# Nanobody design against an acyl carrier protein

The target was the acyl carrier protein of Nitrobacter winogradskyi.

Target sequence: MSEIGERVKKIVVEHLGVEPEKVVDSASFIDDLGADSLDTVELVMAFEEEFGCEIPDDAAETILTVGDATKFLEKNAKS

Starting nanobody, numbered sequentially rather than by an antibody scheme: DVQLQASGGGSVQAGGSLRLSCVASQNILSNMGFGWYRQVPGSQRERVALIRRRLAYVAGSVEGRFTISRDNAKNSIYLQMNNLKPEDSAVYYCRAKRGSTYWGQGTQVTVSS

Computed backbone of the complex, before any changes:
């Protein structure tokens, strides 16, 4: 929906290989999109690169859904 | 432009241990992600462990047995493999990622029953 949310969605689709219609804000990376814990680590690194921000380890551990990522990046992204 | 040199592979009996090392050709940056992957013939390359900054993650199949670590001062990433099983036999590759992805050459691990 938001500009940042659309960029997050593209990253998730590219990294997880899931259908775009499954990538909704409430979707859990692990439970709904088939990610394992290693996939979520790679997603966090991709978000840092795309949005030019640092995601501390404790913040990364709270990013469990697509919406969690979008909210964090809306508050912290430099672009 | 990052070159990775993996070493430490070899043959061990089941229950044994090995430590893999991966040395980078340039200083390791704190924002660079590293991982160990493995591949057996006829299968896809599988992620074994990743490390980002200080947090380390391992695949469920090796949890409690493998530990990944990094030493930025030595430009090195390590994989400590304990309680090895025959199914851990594979070629192990280290990977570095910072936008681009960089792979080391493989190091063979063979675990005999």
């Amino acid at each position: 929906m938001s500009e940042i949310g659309e960029r997050v969605k593209k990253i998730v689709v590219e990294h997880l290989g899931v259908e775009p219609e499954k990538v909704v804000d409430s979707a859990s990376f692990i439970d709904d999109l088939g990610a394992d814990s290693l996939d979520t680590v790679e997603l966090v690194m991709a978000f840092e690169e795309e949005f030019g921000c640092e995601i501390p380890d404790d913040a990364a551990e709270t990013i469990l859904t697509v919406g969690d990522a979008t909210k964090f990046l809306e508050k912290n992204a430099k672009s | 432009d990052v070159q990775l040199q993996a070493s430490g592979g070899g043959s061990v009996q089941a229950g044994g241990s090995l430590r893999l090392s991966c040395v980078a050709s340039q200083n390791i940056l704190s924002n660079m992600g590293f991982g160990w992957y493995r591949q057996v013939p006829g299968s896809q390359r599988e992620r074994v462990a990743l490390i980002r900054r200080r947090l380390a993650y391992v695949a469920g199949s090796v949890e409690g047995r493998f530990t990944i670590s990094r030493d930025n001062a030595k430009n090195s990433i390590y994989l400590q493999m304990n309680n090895l099983k025959p199914e851990d036999s594979a070629v192990y590759y280290c990977r570095a990622k910072r936008g681009s992805t960089y792979w080391g050459q493989g190091t063979q691990v063979t675990v005999s029953s």

Every structure and binding outcome here was computed, not measured in an experiment.

## Trial 1: Y57F and G99Y

After Y57F in CDR2 and G99Y in CDR3, predicted affinity was about the same. Neither this variant nor the starting nanobody docked convincingly, so contacts offered no explanation. The start remained the parent sequence.

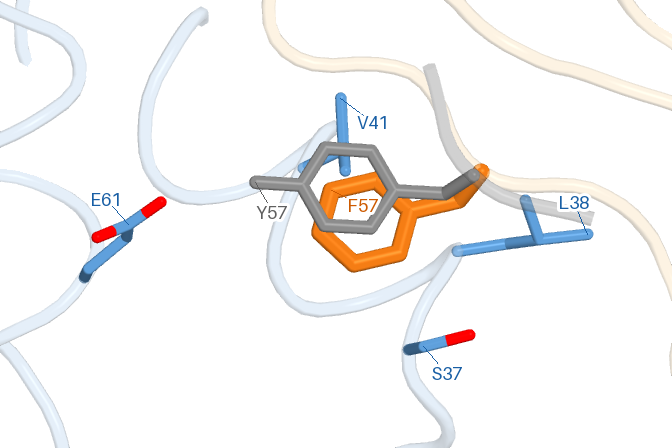
Y57F near target Ser37, Leu38, Val41 and Glu61, with the old side chain gray, the new one orange and target residues blue. The close-ups each come from a single predicted structure, whose polar contacts are dashed; a bond that most other predictions lack is treated as absent in the text.

## Trial 2: L50Y and Y57F

For predicted binding, L50Y with Y57F, both in CDR2, was detrimental. There was still no reliable pose to interpret, and both were dropped.

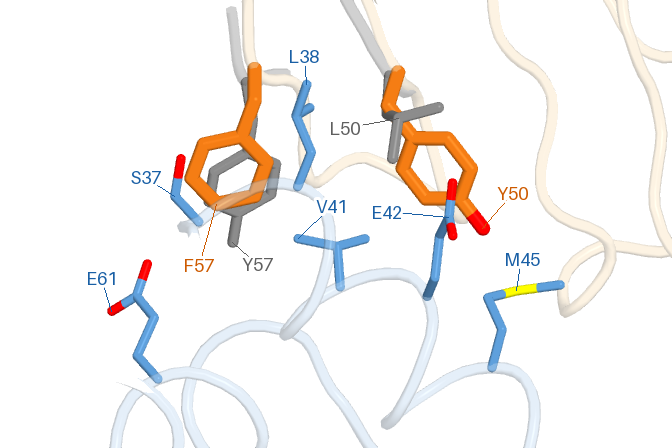
L50Y and Y57F with target Leu38, Val41, Glu42 and Met45.

## Trial 3: G33L and K97Y

Introducing G33L in CDR1 and K97Y in CDR3 greatly raised predicted binding. A defined pose emerged: Leu33 packed against the target's helical Val41 and Met45, while Tyr97 rested on target Glu49 and hydrogen-bonded to it. Leucine plausibly supplied a hydrophobic anchor that glycine could not, though neither mutation was tested alone. Both entered the parent sequence.

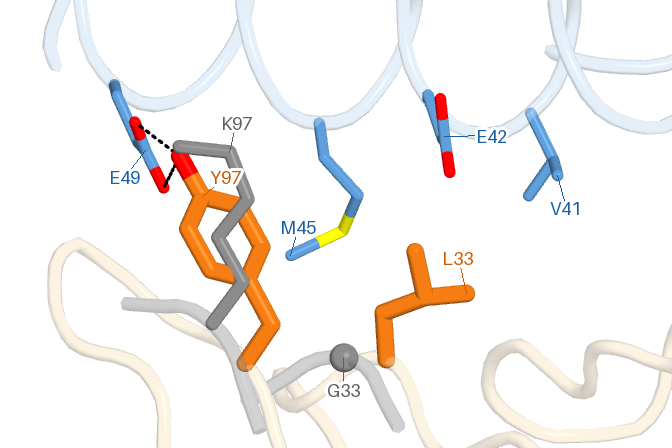
G33L and K97Y with target Val41, Met45 and Glu49.

## Trial 4: R54S and V58Y

The takeaway for R54S and V58Y, both in CDR2, was that predicted binding improved. Ser54 kept arginine's backbone hydrogen bond to target Asp57 and added another through its hydroxyl. Val58 had only grazed target Ser37 and Leu38, whereas Tyr58 bonded to Ser37 through its backbone. The binder's Arg53 also gained a hydrogen bond to the backbone of target Ile55. Both mutations were kept.

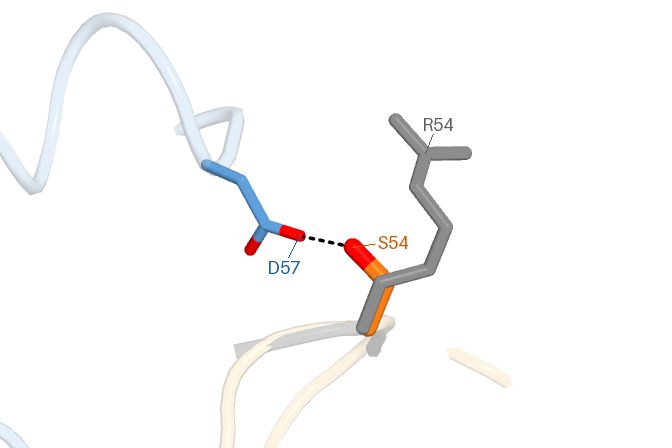
R54S with target Asp57.

## Trial 5: L33E and A59P

In terms of predicted binding, L33E with A59P in CDR2 made the binder far inferior to the parent sequence. The defined pose vanished. Glu33 probably suited the hydrophobic Val41 and Met45 of this acidic target poorly. Ala59 had merely brushed target Leu38, but proline could have distorted the backbone. Both were discarded.

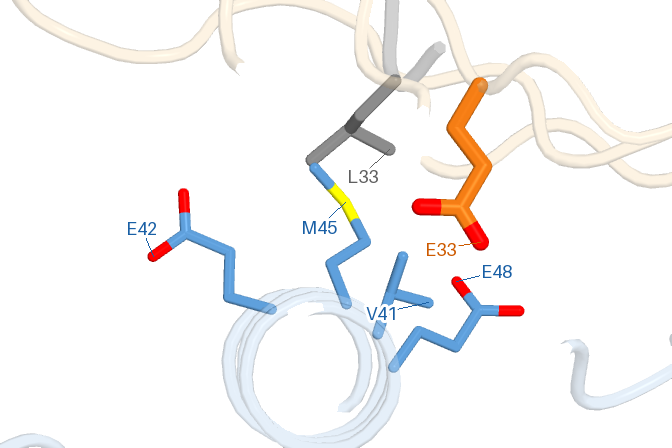
L33E with target Val41, Glu42, Met45 and Glu48.

## Trial 6: L33W and Y97M

Modeling suggested that, upon L33W and Y97M, the binder lost much of its affinity. Again no reliable pose remained. Tryptophan may have been too bulky for leucine's place against target Val41 and Met45. Methionine lacked the hydroxyl with which Tyr97, lying on target Met45, could bond to Glu49. Neither was kept.

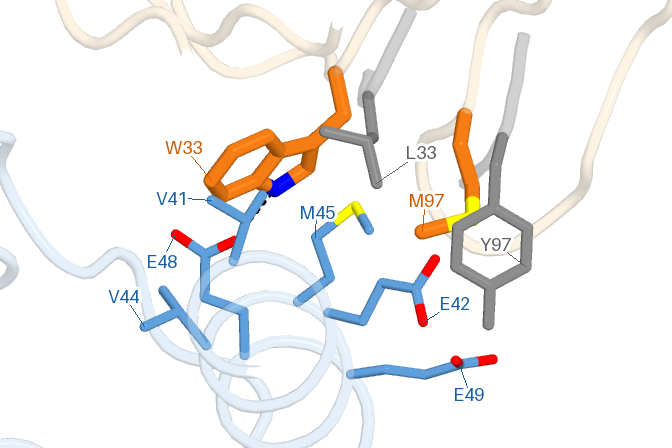
L33W and Y97M with target Val41, Met45 and Glu49.

## Trial 7: R52Y and Y57G

After R52Y and Y57G in CDR2, predicted affinity was higher. Arg52 had lain along target Val41, Val44 and Met45, salt-bridged Glu48 and Asp57, and bonded to the Ile55 backbone. Tyr52 instead packed on Val44, Met45 and Glu48, hydrogen-bonding to the last.

Gly57 gave up most of tyrosine's contact with target Ser37 and Val41, perhaps letting the loop resettle. The binder's Leu55 reached target Val44, its Leu33 shifted from Val41 to Glu42, and its Arg47 lost a salt bridge to Asp36. Both mutations were carried forward.

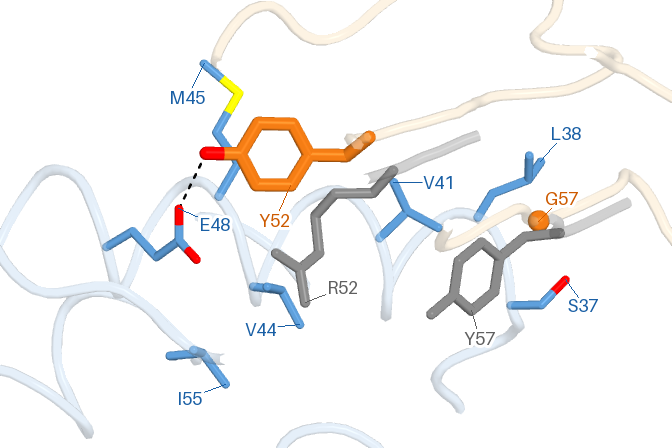
R52Y and Y57G with target Ser37, Val41, Val44, Met45 and Glu48.

## Trial 8: N31K and R53K

For predicted binding, N31K in CDR1 with R53K in CDR2 was neutral. Binder position 31 made no lasting contact either way. Lys53 lost arginine's packing on target Glu54 but preserved the Glu48 salt bridge and Ile55 backbone bond, suggesting that either cation served. The parent sequence stood.

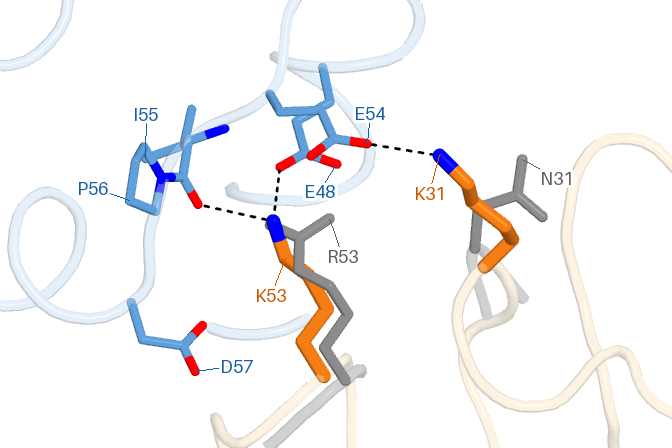
N31K and R53K with target Glu48, Glu54 and Ile55.

## Trial 9: A56I

Introducing A56I in CDR2 raised predicted binding. Alanine had skimmed target Val41, and isoleucine only skimmed Val41 and Ser37, so direct contact explained little. Elsewhere, the binder's Leu33 regained Val41, while its Arg53 gained a salt bridge and its Ser54 a backbone hydrogen bond, both to target Asp57. The branched side chain may have steadied the loop. It joined the parent sequence.

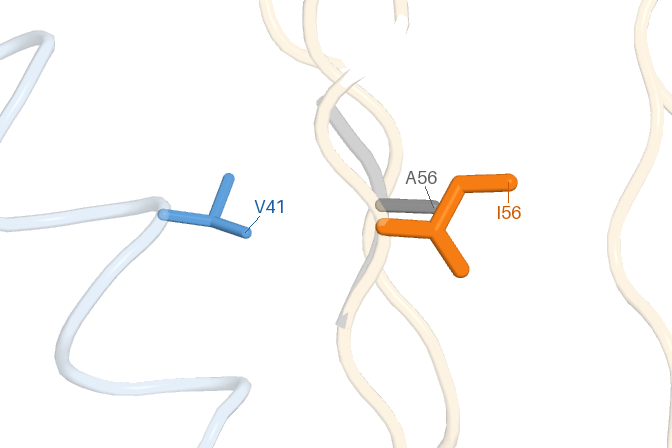
A56I with target Val41.

## Trial 10: S54Y

The takeaway for S54Y was that predicted binding held steady. Tyrosine exchanged serine's hydrogen bonds to target Asp57 for a bond to the Ile55 backbone and packing on Pro56, Asp57 and Ala60. The binder's Arg53 lost its Asp57 salt bridge. Gains and losses apparently balanced, and Ser54 stayed.

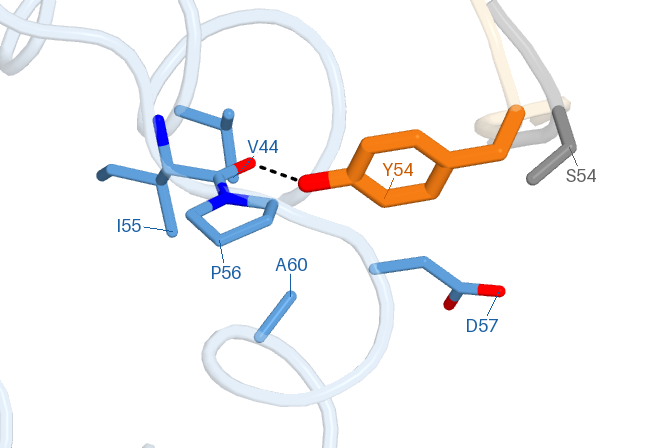
S54Y with target Ile55, Pro56, Asp57 and Ala60.

## Trial 11: Y52W and S54P

In terms of predicted binding, Y52W with S54P left the binder far below the parent sequence. Trp52 retained tyrosine's packing without its hydrogen bond to target Glu48. Pro54 touched target Asp57 but made neither of serine's bonds, and the binder's Leu33 lost Val41 and Glu42. Since Tyr54 had shed the Asp57 bonds harmlessly, proline's rigidity or tryptophan's bulk seemed likelier causes. Both were rejected.

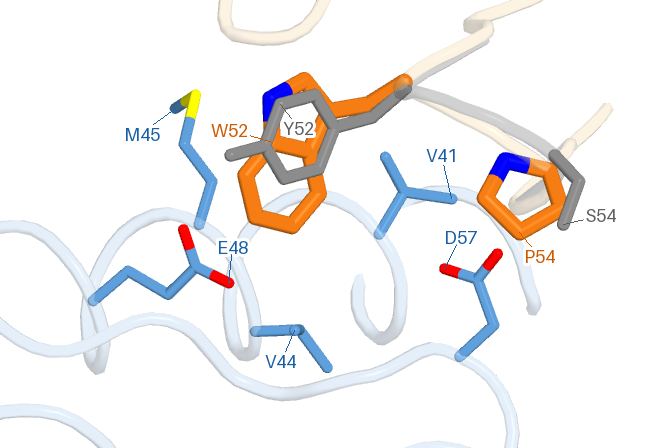
Y52W and S54P with target Val44, Met45, Glu48 and Asp57.

## Trial 12: L50Y and G99L

Modeling suggested that, upon L50Y and G99L, the binder lost affinity. Tyr50 kept leucine's packing on target Leu38 and Glu42, adding Val41 and a hydrogen bond to Glu42. However, Leu99 lost glycine's backbone bond to target Glu49, and the binder's Leu33 and Tyr52 slipped off Glu42 and Val44, respectively. The larger side chains may have crowded the interface, and neither was kept.

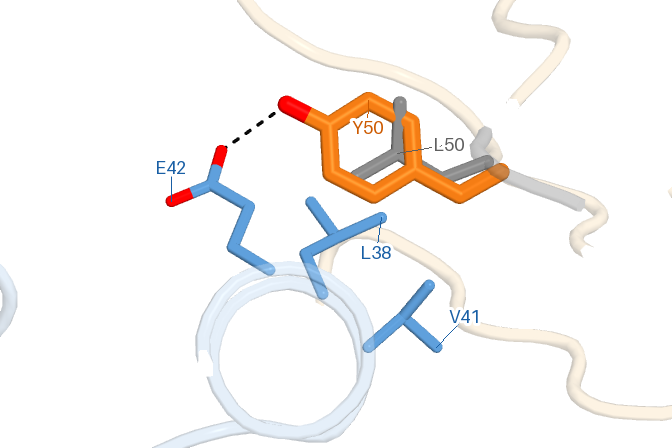
L50Y with target Leu38, Val41 and Glu42.

## Trial 13: Y52I

After Y52I, predicted affinity was essentially unchanged. Isoleucine kept target Met45 and picked up Val41, giving up Val44 and Glu48. Hydrophobic coverage therefore seemed to matter more here than tyrosine's hydrogen bond. Tyr52 was retained.

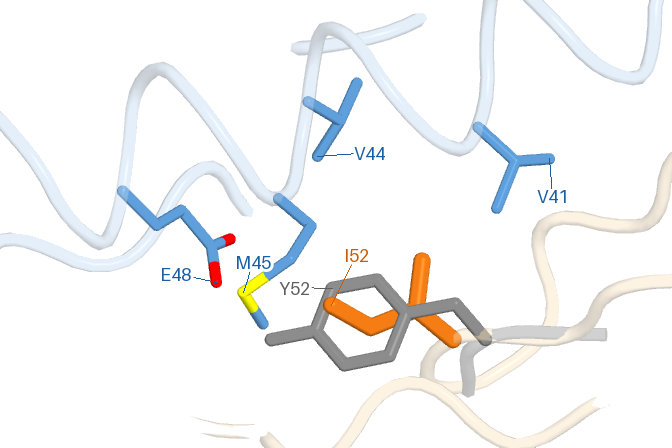
Y52I with target Val41, Val44, Met45 and Glu48.

## Trial 14: S54R and R98K

For predicted binding, S54R with R98K in CDR3 was neutral. Arg54 kept the backbone bond to target Asp57 and replaced serine's second bond with packing. Lys98 stayed on target Met45 but lost arginine's salt bridge to Glu48. Neither lost bond appeared essential, and the parent sequence stood.

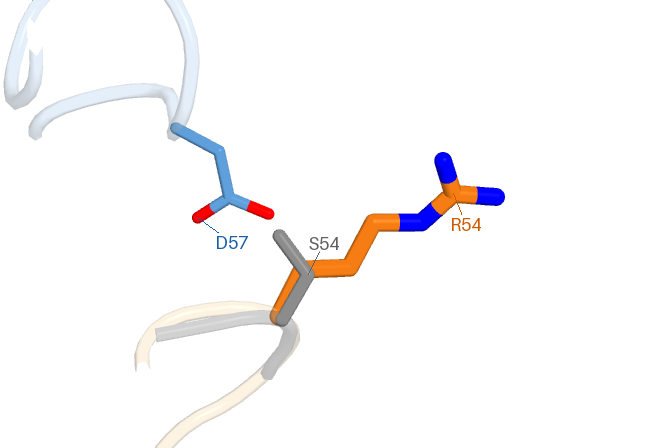
S54R with target Asp57.

## Trial 15: L50N

Introducing L50N left predicted binding intact. Asparagine traded leucine's contact with target Glu42 for Val41, stayed on Leu38 and hydrogen-bonded to its backbone. The binder's Gly99 lost its bond to target Glu49, so that loss alone probably did not explain trial 12. Leu50 stayed.

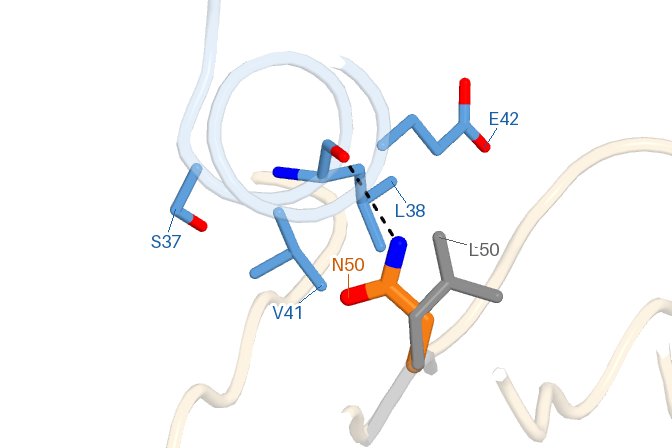
L50N with target Leu38, Val41 and Glu42.

## Trial 16: R53K and I56L

The takeaway for R53K and I56L was that predicted binding barely moved. Lys53 kept the bonds to target Glu48 and Ile55 and switched a salt bridge from Asp57 to Glu54. Leu56, like isoleucine, only grazed target Ser37 and Val41. These conservative mutations were not adopted.

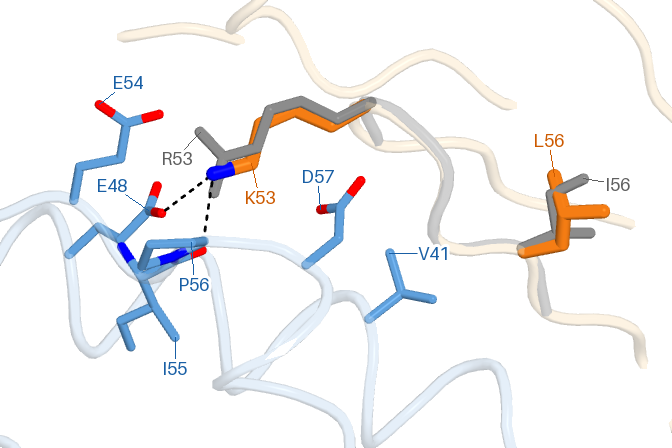
R53K and I56L with target Val41, Glu48, Glu54 and Asp57.

## What the target wants from a binder

The best design came from trial 9 and carried G33L, R52Y, R54S, A56I, Y57G, V58Y and K97Y. It had a confidently modeled interface and far better predicted binding than the start.

Final sequence: DVQLQASGGGSVQAGGSLRLSCVASQNILSNMLFGWYRQVPGSQRERVALIYRSLIGYAGSVEGRFTISRDNAKNSIYLQMNNLKPEDSAVYYCRAYRGSTYWGQGTQVTVSS

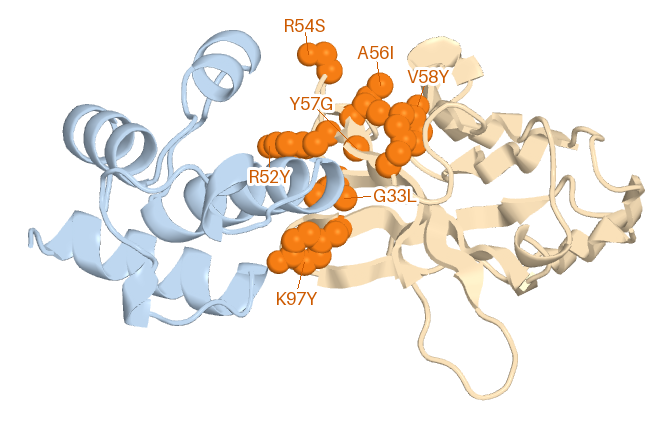
The final complex, with the target pale blue, the binder pale orange and side chains that differ from the start as orange spheres.

The predictions favored covering the target's hydrophobic Val41, Val44 and Met45 with leucine at binder positions 33 and 55 and tyrosine or isoleucine at 52. Around that patch, they favored partners for the target's acidic residues: framework Arg47 for Asp39 and Glu42, arginine or lysine at 53 for Glu48, and Tyr97 for Glu49, with Arg98 and Gly99 alongside.

Binder position 56 did better with isoleucine than alanine, and leucine appeared to serve too. Gly57 and Tyr58 each arrived in a favorable pair. Position 54 tolerated serine, tyrosine or arginine, and position 50 leucine or asparagine.

The predictions disfavored variants with glutamate or tryptophan at 33, tyrosine at 50, tryptophan at 52, proline at 54 or 59, methionine at 97 or leucine at 99. Each was tested only with a second mutation, so these individual warnings remain tentative.